Interviewer: How does a binder hold a site that mixes exposed backbone, greasy helical patches and charged side chains? Our target is phosphoenolpyruvate carboxylase from Phenylobacterium sp., possibly one domain of it, and the binder is an 87-residue miniprotein.

The target sequence is: MSIVRDGLALRPLAEPLRLAAIELADLARLGDQLQRAIGRLTETRGVPDVEFLVEAQAADLLSQRLEGMAAFLRALADAAPEEVMTDVYAAVMELTLAEQARRLTGPHTPAPADSDAGGELQLFEA

The starting binder is: SPRILGREVRIYRGGEDAEIVPDPNLVLVRVEMLFEDDDGDEIELSAQAYLPLDASEEEIDDEARYLIAETTIAFQEIREEKARARQ

Computed backbone of the complex, before any changes:
């Protein structure tokens, strides 16, 4: 009979916090890119009405808030006690985008040797 | 809501578990995970990898962590595809 192992899903708390901070910083940059695209459209279409200007200001605030949250999470990661472990995969269940889930589970390196391209995944039909 | 219902890591050694690992020079690391999807249906996924028999305990644990991550991401890909199919 095999040996069953426990605890391998637990990761230091600082790790998912730092990964989330990176995600938020990336979203802030996307917000900045969106703002610049809107600015280019405004230059070709003339002066927008007041409601458009309010919405454009809200978009700028979005990027600032995302950067603020990223900095906040980095500070929490720096403050997190080293011995605190968490089940990051349980939290990943809240995500709906697989590429985001891959980013937030962090990098993993399989054993280097002559292993074939990682393990075999098997799907069992429900 | 989606969740992990179960997670199990098993290690089989060649020689000792010959029915599962016929090559006596290998170790098999197998991860089995049970999920509940957005519809409440249970989905079981598994992943496995072979390592040399002389692999260290840390190498075995690292491989198991890798398999847990990949199995979880595979489930998320299934969820994403199902969500697109409902569009």
């Amino acid at each position: 009979m095999s040996i069953v192992r426990d605890g391998l899903a637990l990761r230091p708390l600082a790790e998912p916090l730092r990964l989330a901070a990176i995600e938020l910083a990336d979203l802030a940059r996307l917000g900045d890119q969106l703002q610049r695209a809107i600015g280019r459209l405004t230059e070709t279409r003339g002066v927008p009405d007041v409601e458009f200007l309010v919405e454009a200001q809200a978009a700028d605030l979005l990027s600032q808030r995302l950067e603020g949250m990223a900095a906040f999470l980095r500070a929490l990661a720096d403050a997190a006690p080293e011995e605190v472990m968490t089940d990051v995969y349980a939290a990943v269940m809240e995500l709906t985008l697989a590429e985001q889930a891959r980013r937030l589970t962090g990098p993993h390196t399989p054993a280097p040797a002559d292993s074939d391209a990682g393990g075999e995944l098997q799907l069992f039909e429900a | 809501s989606p969740r992990i219902l179960g997670r199990e890591v098993r290690i089989y050694r060649g020689g000792e578990d010959a029915e599962i690992v016929p090559d006596p020079n290998l170790v098999l690391v197998r991860v089995e995970m049970l999920f509940e999807d957005d519809d409440g249906d249970e989905i079981e996924l598994s992943a496995q990898a072979y390592l040399p028999l002389d692999a260290s305990e840390e190498e075995i644990d690292d491989e198991a962590r890798y398999l847990i991550a990949e199995t979880t991401i595979a489930f998320q890909e299934i969820r994403e595809e199902k969500a697109r199919a409902r569009q």

Designer: Initially, the binder's first and third strands pair with the two ends of the target chain, while its helix lies against target residues including Tyr89, Met93 and Arg102. All structures and binding effects here are computed predictions, not experimental measurements.

Interviewer: The binder's Tyr12, on the first strand, rests against target Ser2. Could Y12H cost some grip?

Designer: No, the predicted grip stays about as before. Histidine also rests on Ser2, so either ring seems to serve. The starting design remains the current lead.

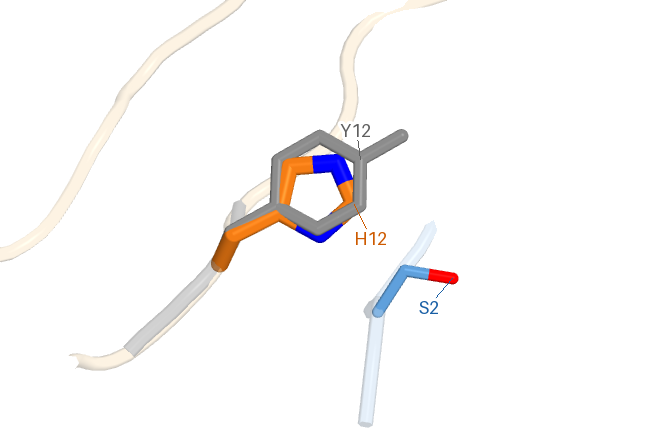
Y12H beside target Ser2, with the old side chain gray, the new one orange and target residues blue. Dashes in these pictures mark polar contacts in a single prediction; only those that persist from model to model count as bonds in the text.

Interviewer: Binder Arg3, on the first strand, grazes target Met93, and Arg65, on the helix, lies against target Leu8 near the positive Arg11. What is the net effect of R3E with R65E?

Designer: A net loss in predicted binding. Neither glutamate keeps a steady contact, and the binder sits differently. Losing the Leu8 contact may outweigh any relief of charge repulsion, though this mutant cannot separate the changes.

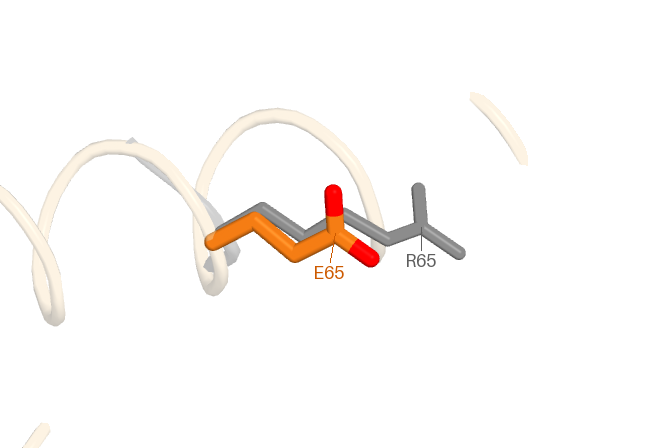
R65E, with the old binder laid onto the new pose and no target residue near enough to draw.

Interviewer: Leu51, on the binder's third strand, just brushes target Ala111. Is the L51V mutant a stronger binder?

Designer: No, it is predicted to bind about as well. Valine brushes target Ala117 instead, apparently trading one marginal contact for another. Leucine stays.

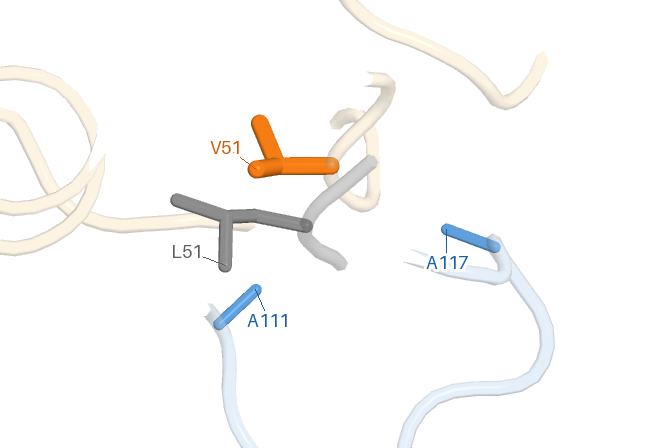
L51V with target Ala111 and Ala117.

Interviewer: Binder Glu8 skims target Val4 from the first strand, and Glu57, on the helix, forms a salt bridge with target Arg5. Imagine a version with E8R and E57Y. How would its affinity compare?

Designer: Much lower in the prediction, with no reliable bound arrangement. Tyrosine cannot replace the charge that pairs with Arg5, a plausible cause, but the added arginine could contribute.

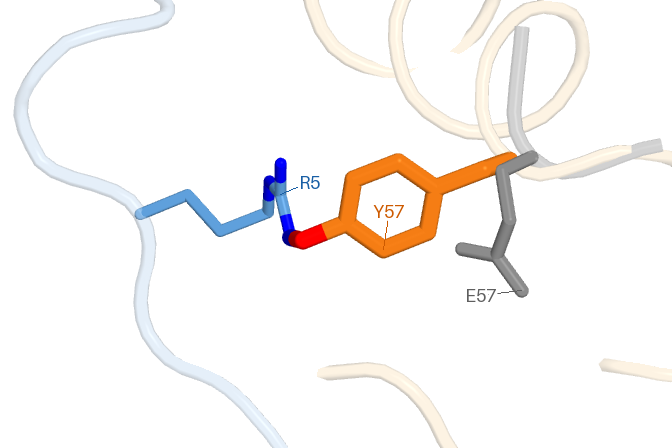
E57Y with target Arg5.

Interviewer: Ala69, midway along the binder's helix, touches target Tyr89 and His108. Could A69K loosen the grip?

Designer: No, the modelled grip tightens, and this becomes the current lead. Lysine lies against target Tyr89, Arg102 and Thr105 and hydrogen-bonds to the backbone of Arg102 and Gly106. Its long carbon stem probably supplies packing while its amine reaches backbone carbonyls, outweighing the nearby positive charge of Arg102.

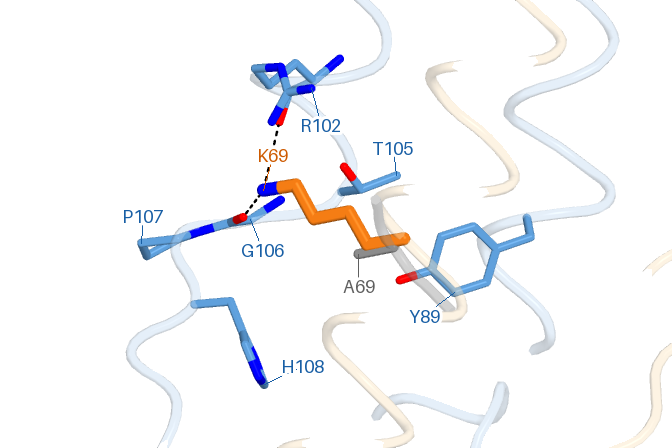
A69K among target Tyr89, Arg102, Thr105, Gly106 and His108.

Interviewer: Farther along that helix, Ala83 has no steady partner. What is the net effect of adding A83R?

Designer: Essentially none on predicted binding. Arginine touches target Thr96 and hydrogen-bonds to its backbone, but immobilizing a flexible side chain may cost as much as that earns. The change is not kept.

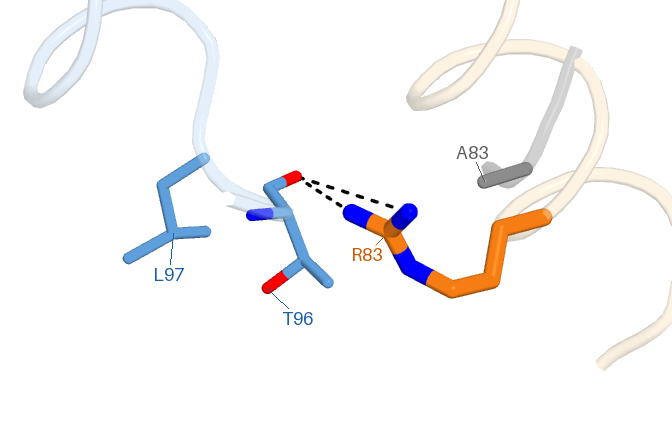
A83R with target Thr96 and Leu97.

Interviewer: Binder Arg65 still leans on target Leu8. Does R65E alone make the current lead a stronger binder?

Designer: No, it is predicted to be far weaker, with no convincing placement on the target. Arginine's long stem may cover Leu8 in a way that the shorter, negatively charged glutamate cannot. That would fit both mutants carrying this change.

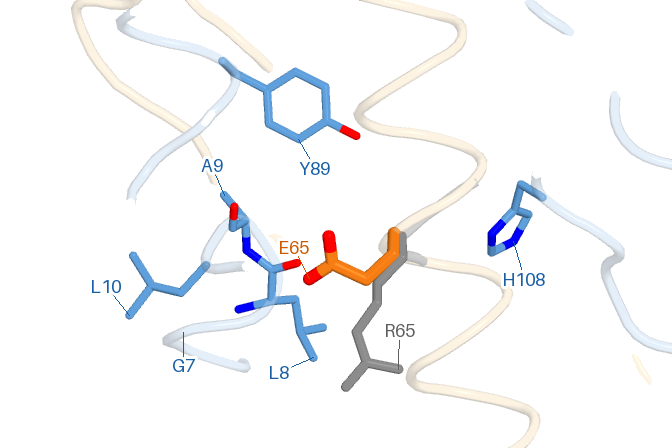
R65E laid onto the earlier design's pose, near target Leu8, Ala9, Tyr89 and His108.

Interviewer: Tyr50, on the binder's third strand, only grazes target Ala117 and Gly118. Imagine changing nothing but Y50I. How would affinity compare?

Designer: Expected affinity is far lower, and no dependable complex emerges. Those faint contacts don't explain the loss. The tyrosine might support the binder's own structure.

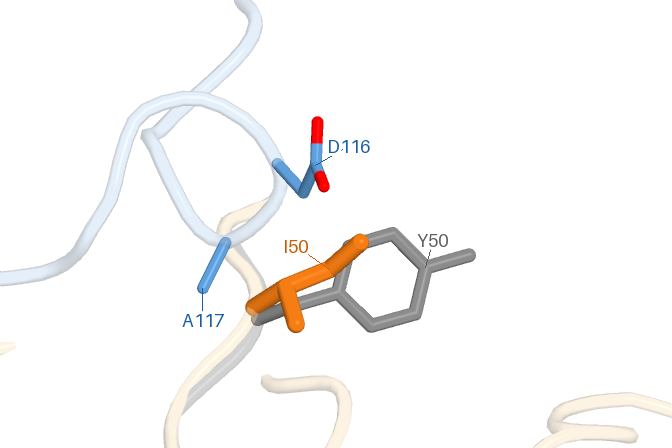
Y50I laid onto the earlier design's pose, beside target Asp116 and Ala117.

Interviewer: Binder Glu80, on the helix, touches target Leu97 and hydrogen-bonds to the backbone of Ala98. Could E80I, together with Y50D at that lightly touching strand position, cost some grip?

Designer: Yes, the predicted grip loosens greatly. Binder Asp50 pairs backbones with target Gly119, and Ile80 contacts target Thr96, Leu97 and Ala98. Meanwhile, binder Gln76 trades its packing against target Val92 and Ala98 for Met93. Losing the tyrosine may again be the trouble, but either change could contribute.

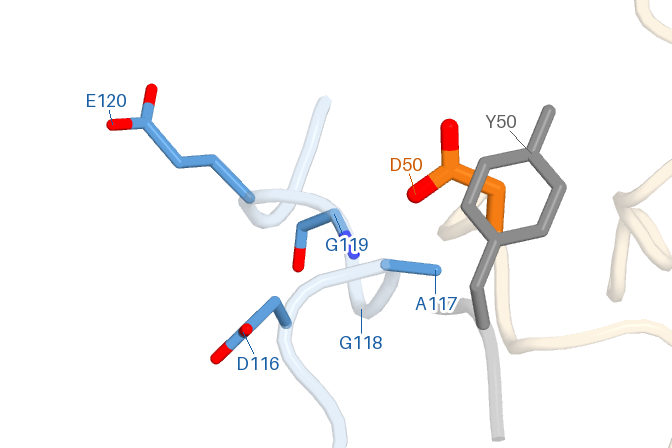
Y50D beside the target stretch from Asp116 to Glu120.

Interviewer: On the binder's helix, Glu63 lightly touches target His108, Pro110 and Ala111, while Ile73 sits against target Ala101 and Arg102. What is the net effect of E63M with I73D?

Designer: A large net loss in computed binding, without a trustworthy pose. Aspartate might seem a good partner for Arg102, but it removes nonpolar packing and is costly to shield from water. That is a possible reason, although the methionine's share is unknown.

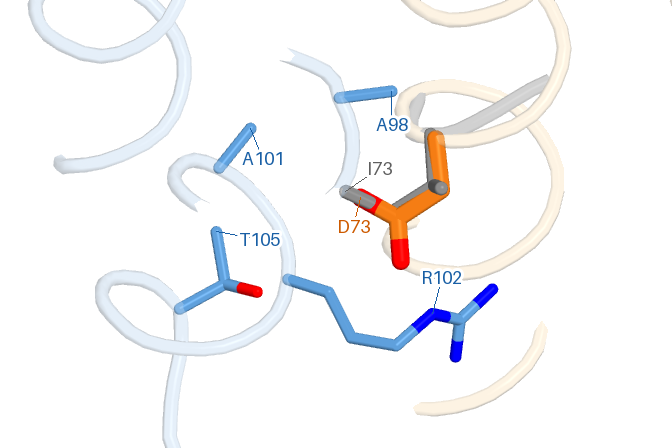
I73D laid onto the earlier design's pose, with target Ala98, Ala101, Arg102 and Thr105.

Interviewer: Val9, on the binder's first strand, pairs backbones with target Arg5 and touches both it and Leu8. Binder Lys69 spans target Tyr89, Arg102, Thr105 and Gly106. Is the mutant with V9W and K69W stronger?

Designer: No, it's modelled as a weaker binder. Trp69 covers those same target residues plus Pro107 and hydrogen-bonds to Thr105. But Trp9 keeps only Leu8, and neighboring binder residues lose their hold on target Ser2 and Ile3. Extra bulk may disturb the strand pairing, though neither change is isolated.

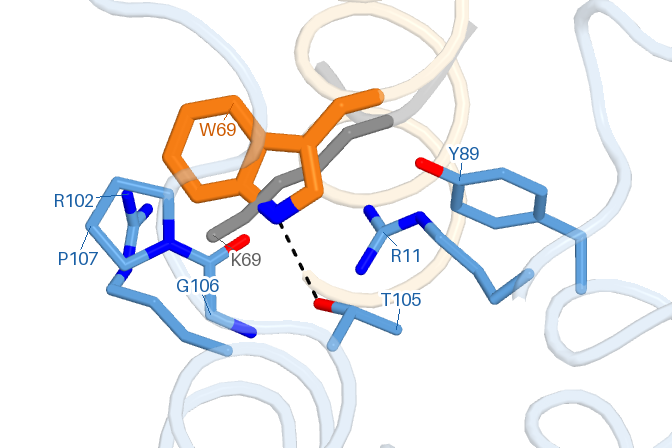
K69W with target Tyr89, Arg102, Thr105, Gly106 and Pro107.

Interviewer: Imagine only K69G, removing the side chain that reaches target Tyr89 and the backbone of Arg102 and Gly106. How would affinity compare?

Designer: Predicted affinity is far lower. Glycine scarcely reaches Tyr89, and binder Thr72 loses its packing there too. Glycine probably leaves a gap, and its flexibility may also weaken the helix.

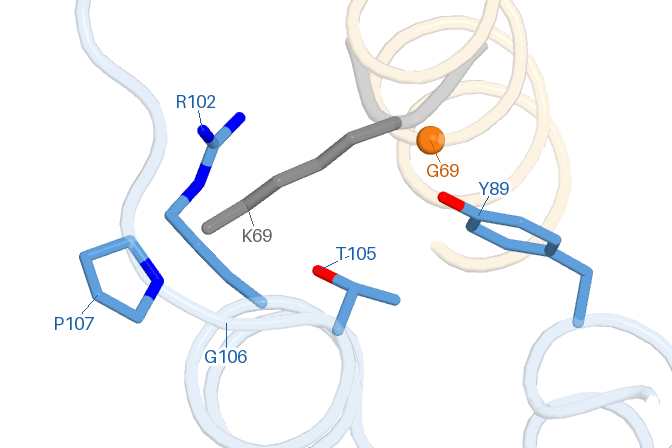
K69G with target Tyr89, Arg102, Thr105 and Gly106.

Interviewer: Could K69T, replacing that same lysine with a short polar side chain, cost some grip?

Designer: Yes, the computed grip loosens, though less than with glycine. Threonine touches and hydrogen-bonds to target Tyr89, but the contacts with Arg102, Thr105 and Gly106 disappear. Reach seems to matter, and lysine stays.

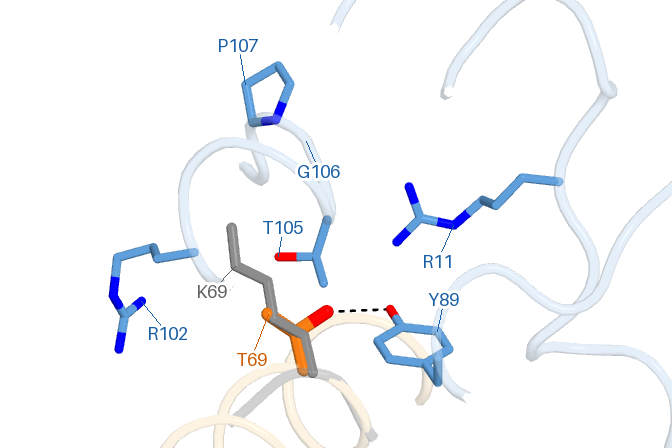
K69T with target Arg11, Tyr89, Arg102 and Thr105.

Interviewer: Binder Ala49, on the third strand, brushes target Gly119. Gln76, on the binder's helix, hydrogen-bonds to the backbone of target Val92 and Leu95 and touches Val92 and Ala98. What is the net effect of A49L with Q76F?

Designer: A net gain in predicted binding, so both join A69K in the current lead. Phenylalanine nestles among target Val92, Met93, Leu95, Thr96, Ala98 and Ala101, while leucine only skims target Gly119, Glu120 and Leu121. Covering that largely nonpolar patch with a ring may more than repay the lost hydrogen bonds, but the gain belongs to the pair.

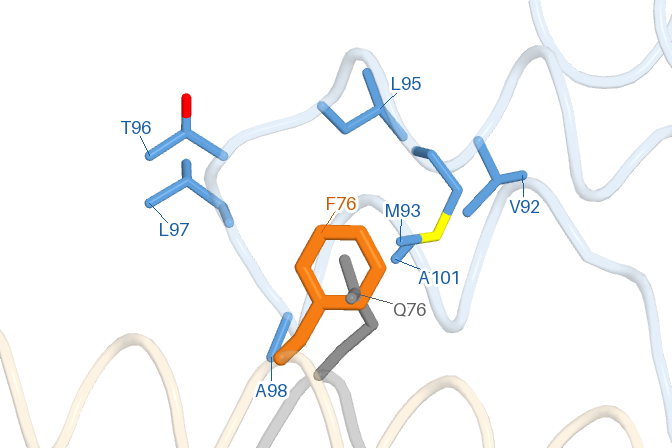
Q76F among target Val92, Met93, Leu95, Thr96, Ala98 and Ala101.

Interviewer: Binder Lys69 still bonds to the backbone of target Arg102 and Gly106, and Ile78, on the same binder helix, grazes target Glu125. Is a mutant with K69Y and I78Y stronger?

Designer: No, it is expected to be weaker. Tyr69 lies against target Arg102, Thr105 and His108 but lacks those bonds, while Tyr78 still only grazes Glu125. The third strand also loses contacts with target Phe124 and Gly119. A ring may be a poor substitute for lysine's amine, though both aromatic replacements come with a second change.

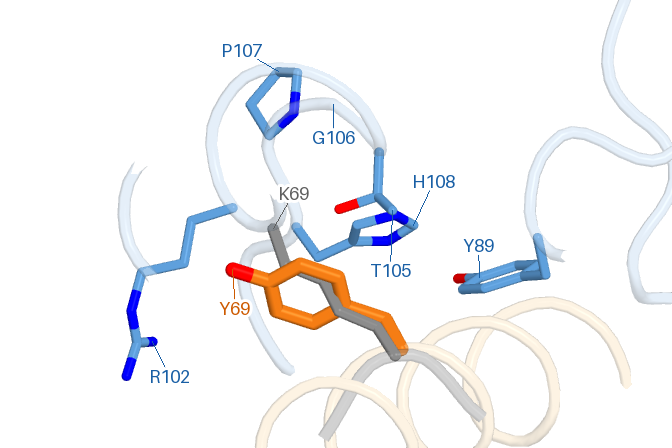
K69Y with target Tyr89, Arg102, Thr105 and His108.

Interviewer: Arg7, on the binder's first strand, touches target Ala9 and forms a salt bridge with Asp87. Imagine the current lead with just R7E. How would affinity compare?

Designer: Far lower, by prediction, and the binder finds no well-defined position. Reversing the charge likely turns attraction to Asp87 into repulsion.

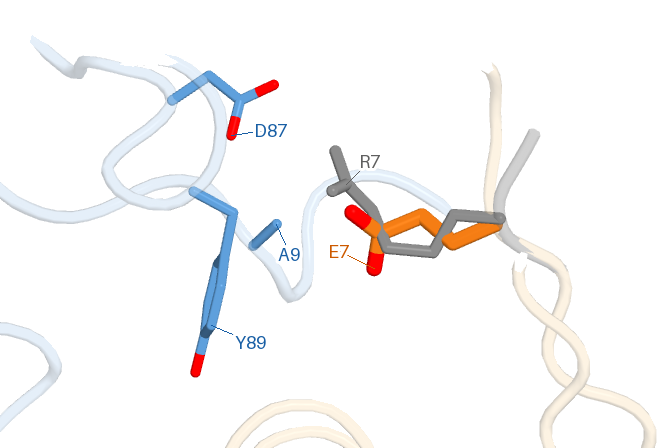
R7E laid onto the earlier design's pose, with target Ala9, Asp87 and Tyr89.

Interviewer: Binder Tyr12 still rests on target Ser2. Could Y12H cost any grip in the current lead?

Designer: No, the modelled grip is about the same. Histidine retains Ser2, and although binder Ser46 loses its packing against target Phe124, the swap again seems tolerated. It is not carried forward.

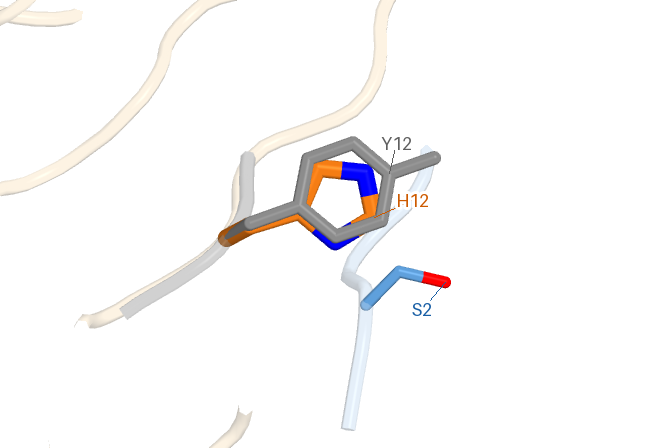
Y12H with target Ser2.

Interviewer: Nearby, binder Arg10 hydrogen-bonds to target Ser2 and touches Ser2 and Val4. What is the net effect of R10V?

Designer: No appreciable effect is predicted. Valine keeps only the packing against Ser2, and binder Ile11 loses its contact with target Arg5. This stretch may depend more on backbone pairing, which suits a strand-favoring residue like valine. Arginine stays.

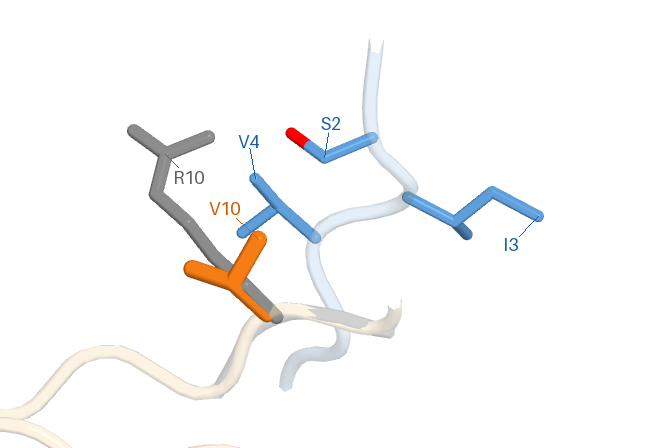
R10V with target Ser2, Ile3 and Val4.

Interviewer: Which design comes out best overall?

Designer: The one carrying A49L, A69K and Q76F. It is predicted to bind far better than the start, with a confidently modelled interface.

Its sequence is: SPRILGREVRIYRGGEDAEIVPDPNLVLVRVEMLFEDDDGDEIELSAQLYLPLDASEEEIDDEARYLIKETTIAFFEIREEKARARQ

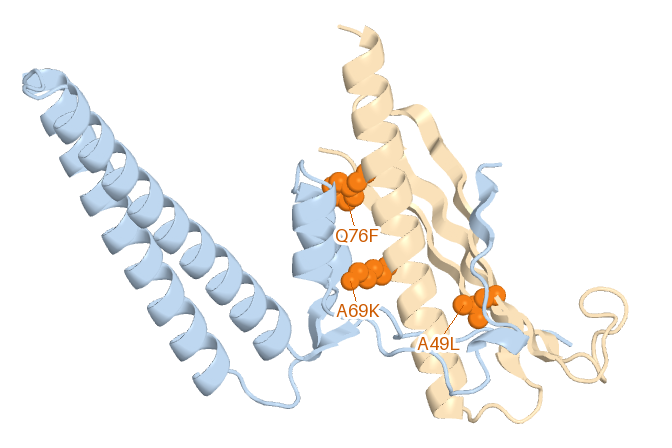
The whole final complex, with the target pale blue, the binder pale orange and the side chains changed by A49L, A69K and Q76F as orange spheres.

Interviewer: What does this target want from a binder?

Designer: The predictions favor strands that pair with both ends of the target. Binder Val9 and Ile11 meet target Arg5 and Ile3, while binder Glu44, Ser46, Gln48 and Tyr50 follow the target's tail from Ala126 back to Gly119. They also favor matched charges, with binder Arg7 facing target Asp87, and binder Glu57 and Asp61 facing target Arg5.

On the binder's helix, they favor a long hydrogen-bond donor at position 69, where lysine reaches the target's backbone. Arg65 and Ile73 supply packing against target Leu8 and Ala101 respectively. Phe76 covers the target's patch around Val92 and Met93, with its benefit seen only alongside Leu49.

They argue against glutamate at binder positions 7 and 65, short side chains at 69, and replacing Tyr50, however slight its side-chain contacts look. Paired changes also cast suspicion on bulk at 9, loss of the acid at 57 and an acid at 73. Positions 10, 12, 51 and 83 accept the replacements examined without a predicted gain, so an extra contact alone is no reason to expect tighter binding.